# Shaping a minibinder against a DUF6968 protein

The target is a DUF6968 domain-containing protein from Hyphomicrobiales: MLIATRLITLIQNSNKIQVEVRLFAPIKEEADWICWYEIDWPSARRSSFAAGLDSMQAIYLAQQKIGIDIYMSNHHAKGSIYWQTPNSGYGFPVPKNGRVFLVGEDKIFDG

The starting design is a 90-residue minibinder: LRLLLFKILYKVIKKLINTGETKLKFTFDGNDYQVRPDYVEEDPSYIFDLSNITKGSGALFVVFEEDADDEEKFKEMIDQIADIVEEMQQ

Modelled complex:
């Protein structure tokens, strides 16, 4: 079940494309909770998950994973993607060792 | 304890990268841990999901594929992961 979305703008050949980031309701598995997410890149949909000991932790870690997933993408490296304004960050948290990659408002505020 | 943790993490992360396993578990200092890899092909890197099952904490960390092939950079990354594990136990 989809519970949250964010639209990120990708610039390709001077065209603006909306990329939907999707967060899904965490699902209880045997030992932990799994929170799936999607990033709907035009080239190929990125689908993955984070695991947590409860549903709250799974959601939190999935948001961190979305954040670092975007920062590690070629689209970020090329400077062709933004949320709201260019170089202002994406409003997602990131893992501790991913904080060195943050730009704009992400450097000042976690999300 | 830190040297033992380093050796455990080195072995676990290397195995996850080299074998394609979806999950490995280990025990350290009375705590049970779980690590899941996620390979991001387009900007080649691994995003690892680390859980301390005993205390109920979780963390993520990133290892670039290029750094995983450089022995000195890989050891530095393992050291950073060991810092995370020690923080999770506090």
């Amino acid at each position: 079940m989809l519970i949250a979305t964010r639209l990120i703008t990708l610039i390709q050949n001077s065209n603006k494309i909306q990329v939907e980031v999707r967060l899904f309701a965490p699902i209880k598995e045997e030992a932990d909770w799994i929170c799936w997410y999607e990033i709907d890149w035009p080239s190929a949909r990125r689908s993955s998950f984070a695991a947590g000991l409860d549903s709250m932790q799974a959601i939190y870690l999935a948001q961190q994973k979305i954040g670092i997933d975007i920062y590690m993408s070629n689209h970020h490296a090329k400077g062709s993607i933004y949320w709201q304004t260019p170089n202002s960050g994406y409003g997602f948290p990131v893992p501790k060792n991913g904080r060195v990659f943050l730009v704009g408002e992400d450097k000042i505020f976690d999300g | 304890l830190r040297l033992l943790l380093f050796k455990i993490l080195y072995k676990v992360i290397k195995k996850l990268i080299n074998t394609g396993e979806t999950k490995l578990k280990f025990t350290f200092d009375g705590n049970d841990y779980q690590v899941r890899p996620d390979y991001v092909e387009e900007d080649p890197s691994y995003i690892f999901d680390l859980s301390n099952i005993t205390k109920g904490s979780g963390a993520l960390f990133v290892v670039f594929e290029e750094d995983a092939d450089d022995e000195e950079k890989f050891k530095e990354m393992i050291d950073q992961i060991a810092d995370i594990v020690e923080e999770m136990q506090q």

The target site combines strands carrying Asp32, Arg46, Phe49 and Ala51, a helical face running from Gln57 through Lys65 to Met72, and a patch around Pro95, Asn97 and Phe101. The binder meets it mainly with strands 2, 3 and 4.

All structures and binding outcomes here are computational estimates, and none has been measured. Each candidate mutates the best binder so far, the incumbent, and its mutations are kept only if it does better.

## Across the binder's sheet

The first candidate combines G56I, V62D, F64Q and E87I. Binder Gly56 hydrogen-bonds to target Gln57, while Val62 and Phe64 cover target Ile68, Met72 and Phe101, and Glu87 pairs with target Lys96. Introduce all four and what you get is a steep decline in predicted binding. No reliable pose emerges, possibly because polar groups replace the cover on a hydrophobic patch.

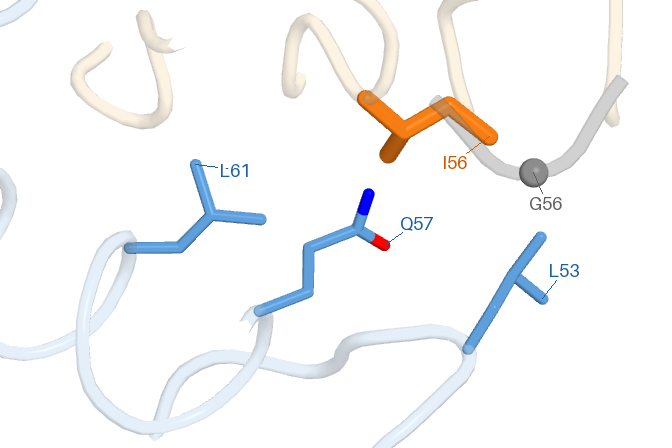
G56I, overlaid on the earlier pose, with the old residue gray, the new one orange, and target Leu53, Gln57 and Leu61 blue. The close-ups each come from a single predicted structure, whose polar contacts are dashed; the text goes by what most predictions agree on, which may be fewer bonds.

Next come E42T, L60V, Q80E and E87Q. Binder Glu42 bonds to target Asn74, Leu60 rests on target Gln64, Lys65 and Pro95, Gln80 has no steady partner, and Glu87 has its salt bridge. If these were made, binding would probably be about the same. Thr42 keeps the backbone bond, Val60 meets target Leu61 and Pro95, and Gln87 hydrogen-bonds to target Lys96, so the replacements seem to do similar jobs.

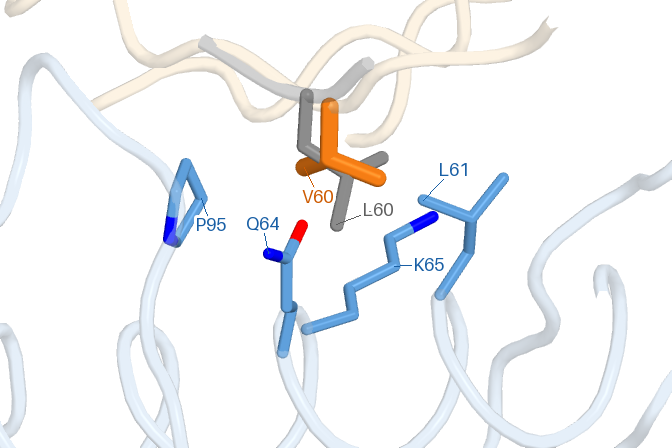
L60V beside target Leu61, Gln64, Lys65 and Pro95.

Binder Gly58 grazes target Gln57 and Leu61. With G58D, the binder is predicted to hold the target about as firmly. The aspartate makes only glancing contacts, and gains and losses elsewhere may cancel.

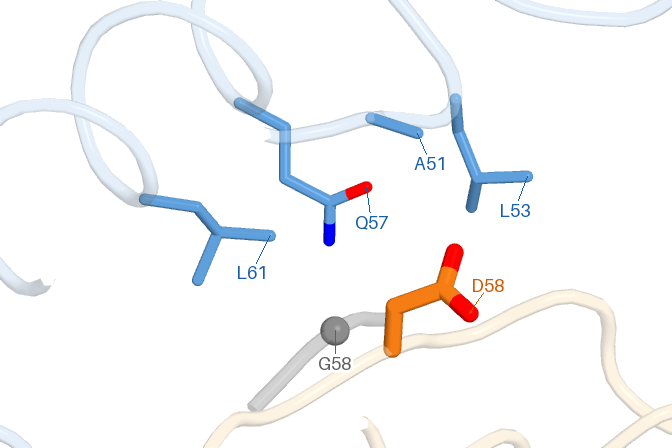
G58D near target Ala51, Leu53, Gln57 and Leu61.

## Around the target's strands

D38P, V40D and F61Y arrive together. Binder Asp38 forms salt bridges with target Arg46 and Lys65 and bonds to Ser48, while the binder's Val40 and Phe61 only skim the surface. The modelled complex binds far more tightly, and this candidate becomes the incumbent. Pro38 has no steady contact, but the pose shifts: binder Tyr39 settles on target Trp36 and Phe49, and binder Tyr61 on target Asn97. This aromatic packing may explain the gain, though no single mutation can claim it.

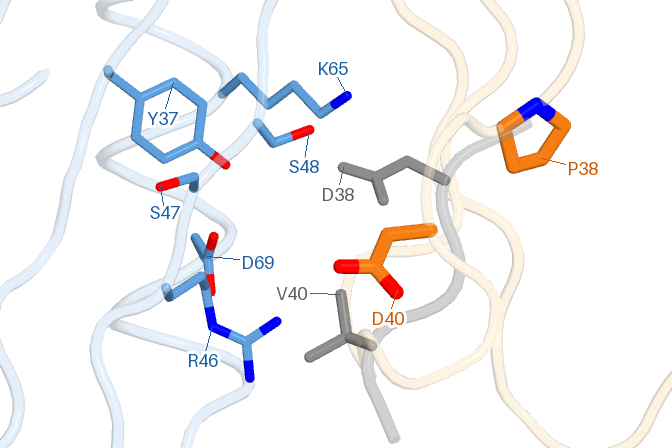
D38P and V40D with target Arg46, Ser47, Ser48 and Lys65.

P38D reverts that partnerless proline alone. Introduce it and what you get is a decline in predicted binding. The salt bridges return, but the pose moves and binder Tyr39 leaves target Trp36. In this background, proline apparently supports an arrangement worth more than those charge pairs.

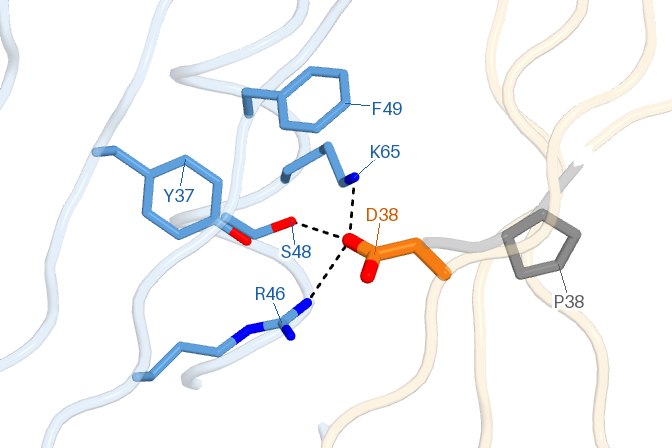
P38D facing target Arg46, Ser48 and Lys65.

Binder Arg36 pairs with target Asp32 and lies against Ala51. If R36Y were made, binding would probably be severely compromised. The binder has no dependable pose, suggesting that an aromatic ring cannot replace the long, positive side chain opposite this acid.

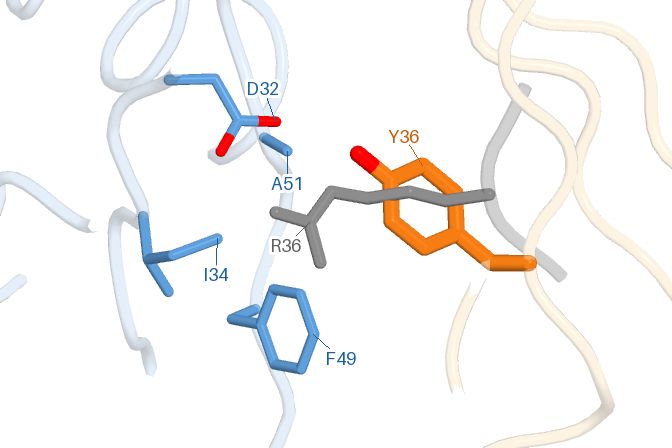
R36Y, overlaid on the earlier pose, with target Asp32, Ile34, Phe49 and Ala51.

G58N revisits the glycine beside target Gln57 and Leu61. With it, the binder is predicted to hold the target much less firmly. Asn58 presses on target Leu61 and the pose shifts, costing contacts with target Asp32, Ala51 and Met72. The similarly sized aspartate is tolerated, so bulk alone cannot explain this.

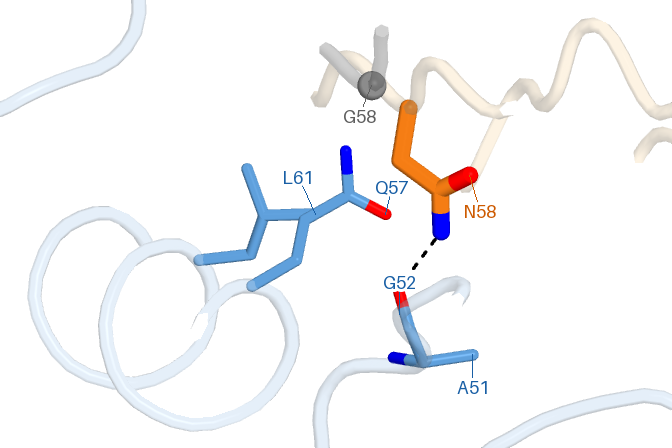
G58N near target Ala51, Gly52, Gln57 and Leu61.

Binder Asp49 sits against target Ala51 and hydrogen-bonds to its backbone. The D49N variant is computed to bind more tightly than the incumbent, and replaces it. The contacts are unchanged and offer no explanation, though a neutral amide may be cheaper to withdraw from water than a carboxylate.

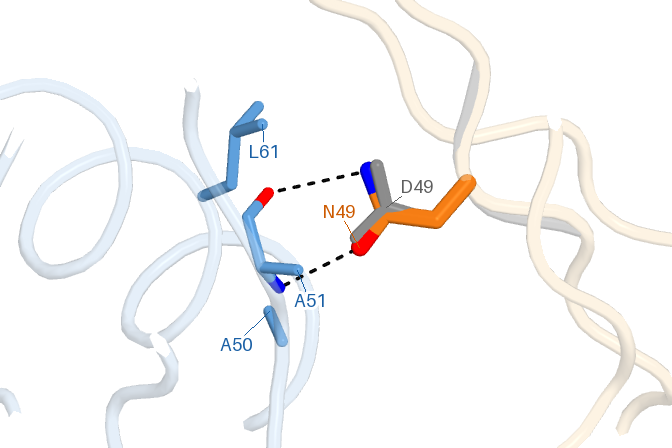
D49N beside target Ala50, Ala51 and Leu61.

Y39W and N49Y enlarge both the tyrosine on target Trp36, Ser48 and Phe49 and the asparagine on target Ala51. Introduce the pair and predicted binding falls sharply. Tyr49 finds hydrogen bonds to target Phe49 and Lys65, but Trp39 has no lasting contact. The lost packing may outweigh the new bonds, although either mutation could be responsible.

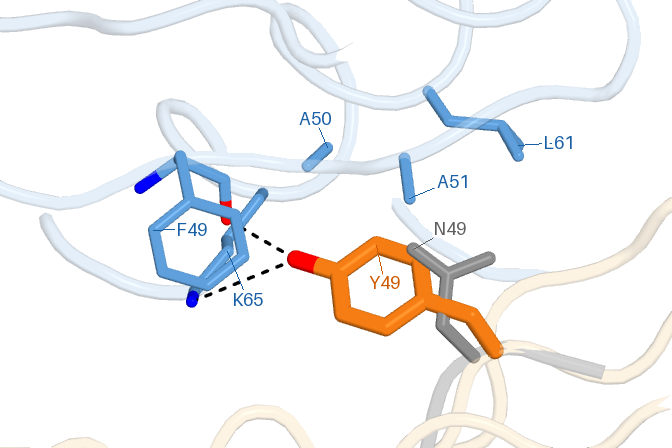
N49Y among target Phe49, Ala50, Ala51 and Lys65.

## The helical face and its edges

K23Y changes a lysine that brushes target Ala31 and Asp32, and L60A shortens the leucine nestled among target Leu61, Gln64, Lys65 and Pro95. If both were made, binding would probably be badly compromised. Tyr23 leans on target Ala31, while Ala60 scarcely reaches its neighbours. A methyl group is plausibly too small for this space.

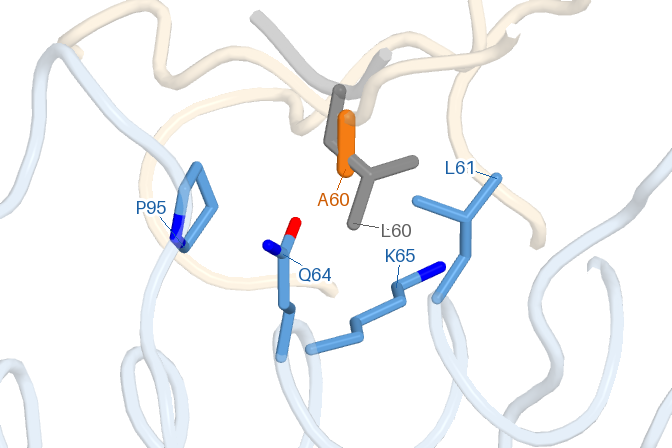
L60A opposite target Leu61, Gln64, Lys65 and Pro95.

A59P, L60I and E87R alter an alanine grazing target Leu61, that same leucine, and the partner of target Lys96. With these, the binder is expected to hold the target far less firmly. No trustworthy pose results. Proline could disrupt the strand, isoleucine could fit poorly, or arginine could repel the lysine.

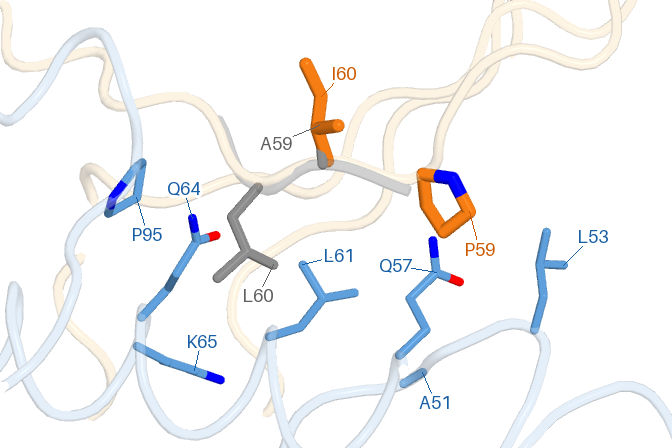
L60I and A59P with target Leu61, Gln64, Lys65 and Pro95.

P38D now comes with F64Y. Binder Pro38 has no steady partner, and Phe64 touches target Asn97 and Phe101. The modelled complex binds more tightly, and both mutations carry forward. Asp38 regains its salt bridges, while Tyr64 lies on target Met72 and Phe101 and hydrogen-bonds to the Met72 backbone. Since P38D alone fared worse earlier, the new hydroxyl is a tempting explanation, but the background has changed and F64Y is never tested alone.

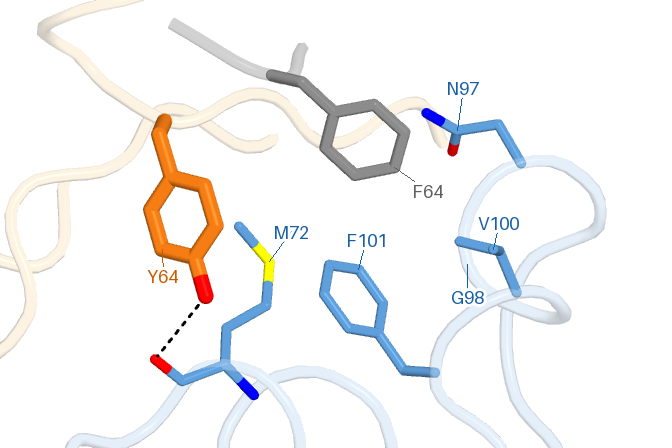
F64Y beside target Met72, Asn97 and Phe101.

The next candidate carries Q34E, S45Y, I53K and V62S. Binder Gln34 bonds to target Asp32, Ser45 grazes target Met72, Ile53 grazes target Leu53, and Val62 covers target Ile68 and Met72. Introduce these and what you get is improved predicted binding and a new incumbent. Tyr45 hydrogen-bonds to target Asp69, Lys53 forms a salt bridge with target Asp32, and Ser62 keeps a backbone bond to target Asn97. Together they may outweigh the repulsion between binder Glu34 and target Asp32.

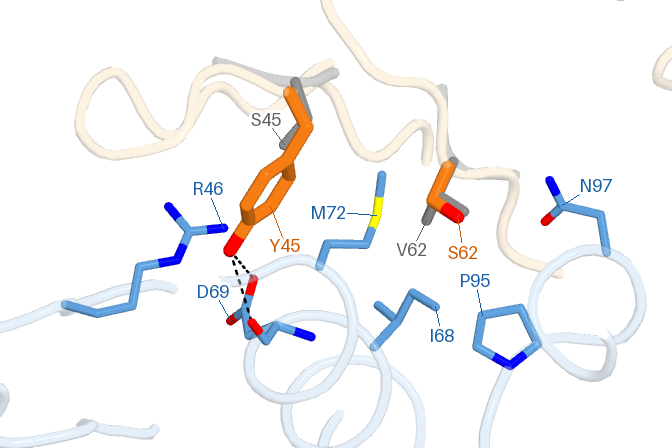
V62S and S45Y with target Ile68, Asp69, Met72 and Asn97.

Binder Lys23 and Ala59 lightly contact target Asp32 and Leu61 respectively, and binder Tyr61 rests on target Asn97. If K23R, A59Y and Y61E were made, binding would probably be greatly weakened. Without a credible pose the cause is uncertain: crowding at 59 and losing the ring at 61 are both possible.

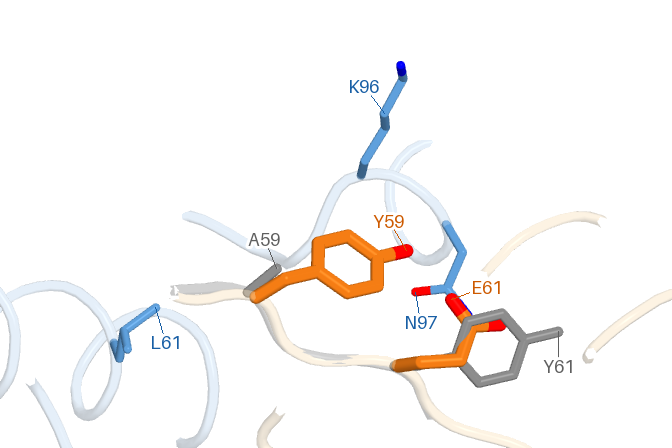
Y61E and A59Y near target Leu61, Lys96 and Asn97.

Y45W and Y64D replace the tyrosines bonded to target Asp69 and Met72. With them, the binder is predicted to hold the target much more loosely. Trp45 still packs but makes no hydrogen bonds, and Asp64 loses steady contact altogether. A short acid seems a poor match for the greasy surface of target Met72 and Phe101, though both mutations may contribute.

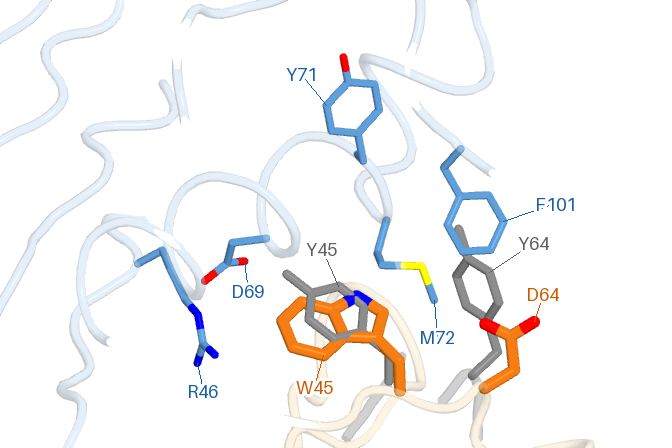
Y45W and Y64D with target Asp69, Met72 and Phe101.

N49H and V63G change the asparagine bonded to target Ala51 and a valine just reaching target Met72. This variant is computed to bind far less tightly than the incumbent. His49 preserves the bond, but Gly63 has no steady contact, and binder Asp38 loses its bridge to target Arg46. Glycine may loosen the strand, although histidine's effect cannot be separated.

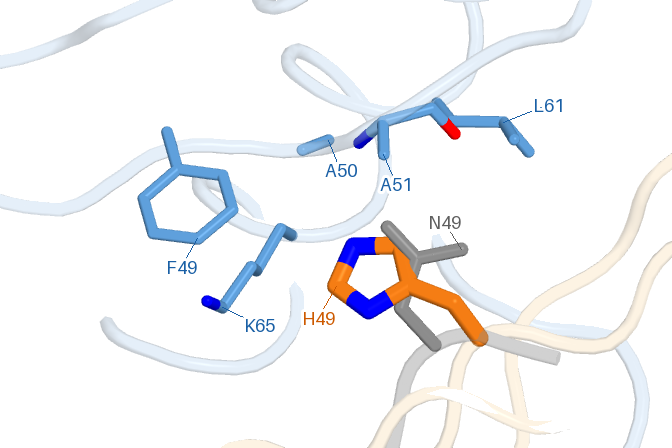
N49H beside target Phe49, Ala50 and Ala51.

D40V and Y45S restore two starting residues. Binder Asp40 lies on target Arg46, close to the like-charged Asp69, to which binder Tyr45 bonds. Introduce both and there is no real shift in predicted binding, so the incumbent stays. Val40 keeps the packing, while Ser45 gives up the hydrogen bonds. Relief from repulsion may offset that loss, or neither interaction may matter much.

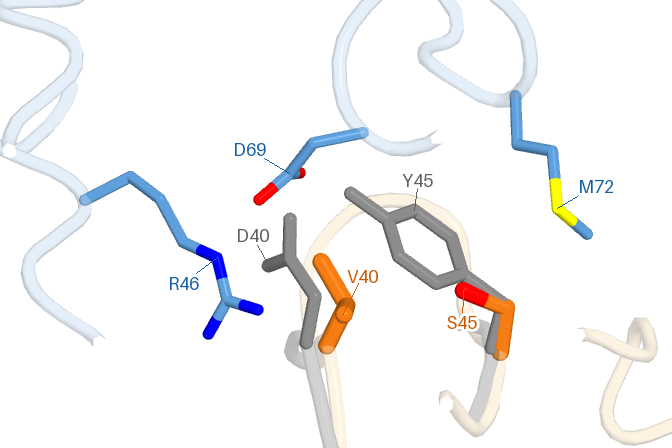
Y45S and D40V with target Arg46, Asp69 and Met72.

## The whole interface

The best design carries Q34E, V40D, S45Y, D49N, I53K, F61Y, V62S and F64Y. Its interface is confidently modelled, and it is predicted to bind far better than the start.

Its sequence is: LRLLLFKILYKVIKKLINTGETKLKFTFDGNDYEVRPDYDEEDPYYIFNLSNKTKGSGALYSVYEEDADDEEKFKEMIDQIADIVEEMQQ

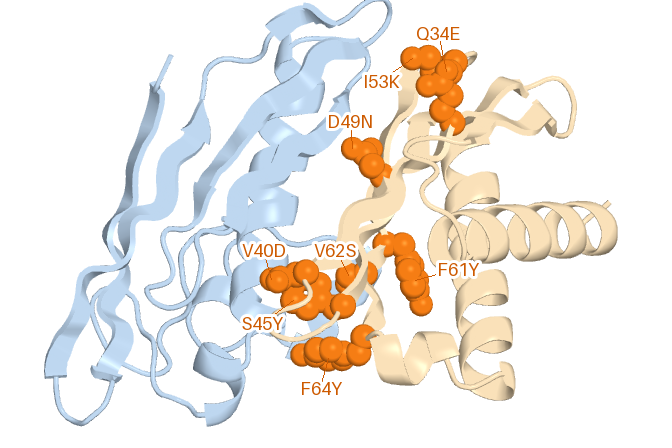
The final complex, with the target pale blue, the binder pale orange, and side chains that differ from the start as orange spheres.

Along the target's strands, the predictions favor arginine at binder position 36, opposite target Asp32, and a neutral amide at 49, against the backbone of target Ala51. Both preferences rest on single mutations. Binder Lys53 adds another positive charge beside that acid. Position 38 depends on context: aspartate bridges target Arg46 and Lys65, yet proline wins their one direct comparison.

Along the helices, where the evidence comes from combined mutations, the predictions favor an aliphatic side chain such as leucine at binder position 60, with tyrosines at 61 and 64 covering target Asn97, Met72 and Phe101. Binder Glu87 complements target Lys96, though glutamine seems tolerable, and binder positions 40 and 45 allow some latitude.

They disfavor replacing binder Arg36 with tyrosine and placing asparagine at 58. They also disfavor combinations that shrink position 60 to alanine, strip the rings from 61 or 64, or put proline at 59 or glycine at 63 in the strand that carries them.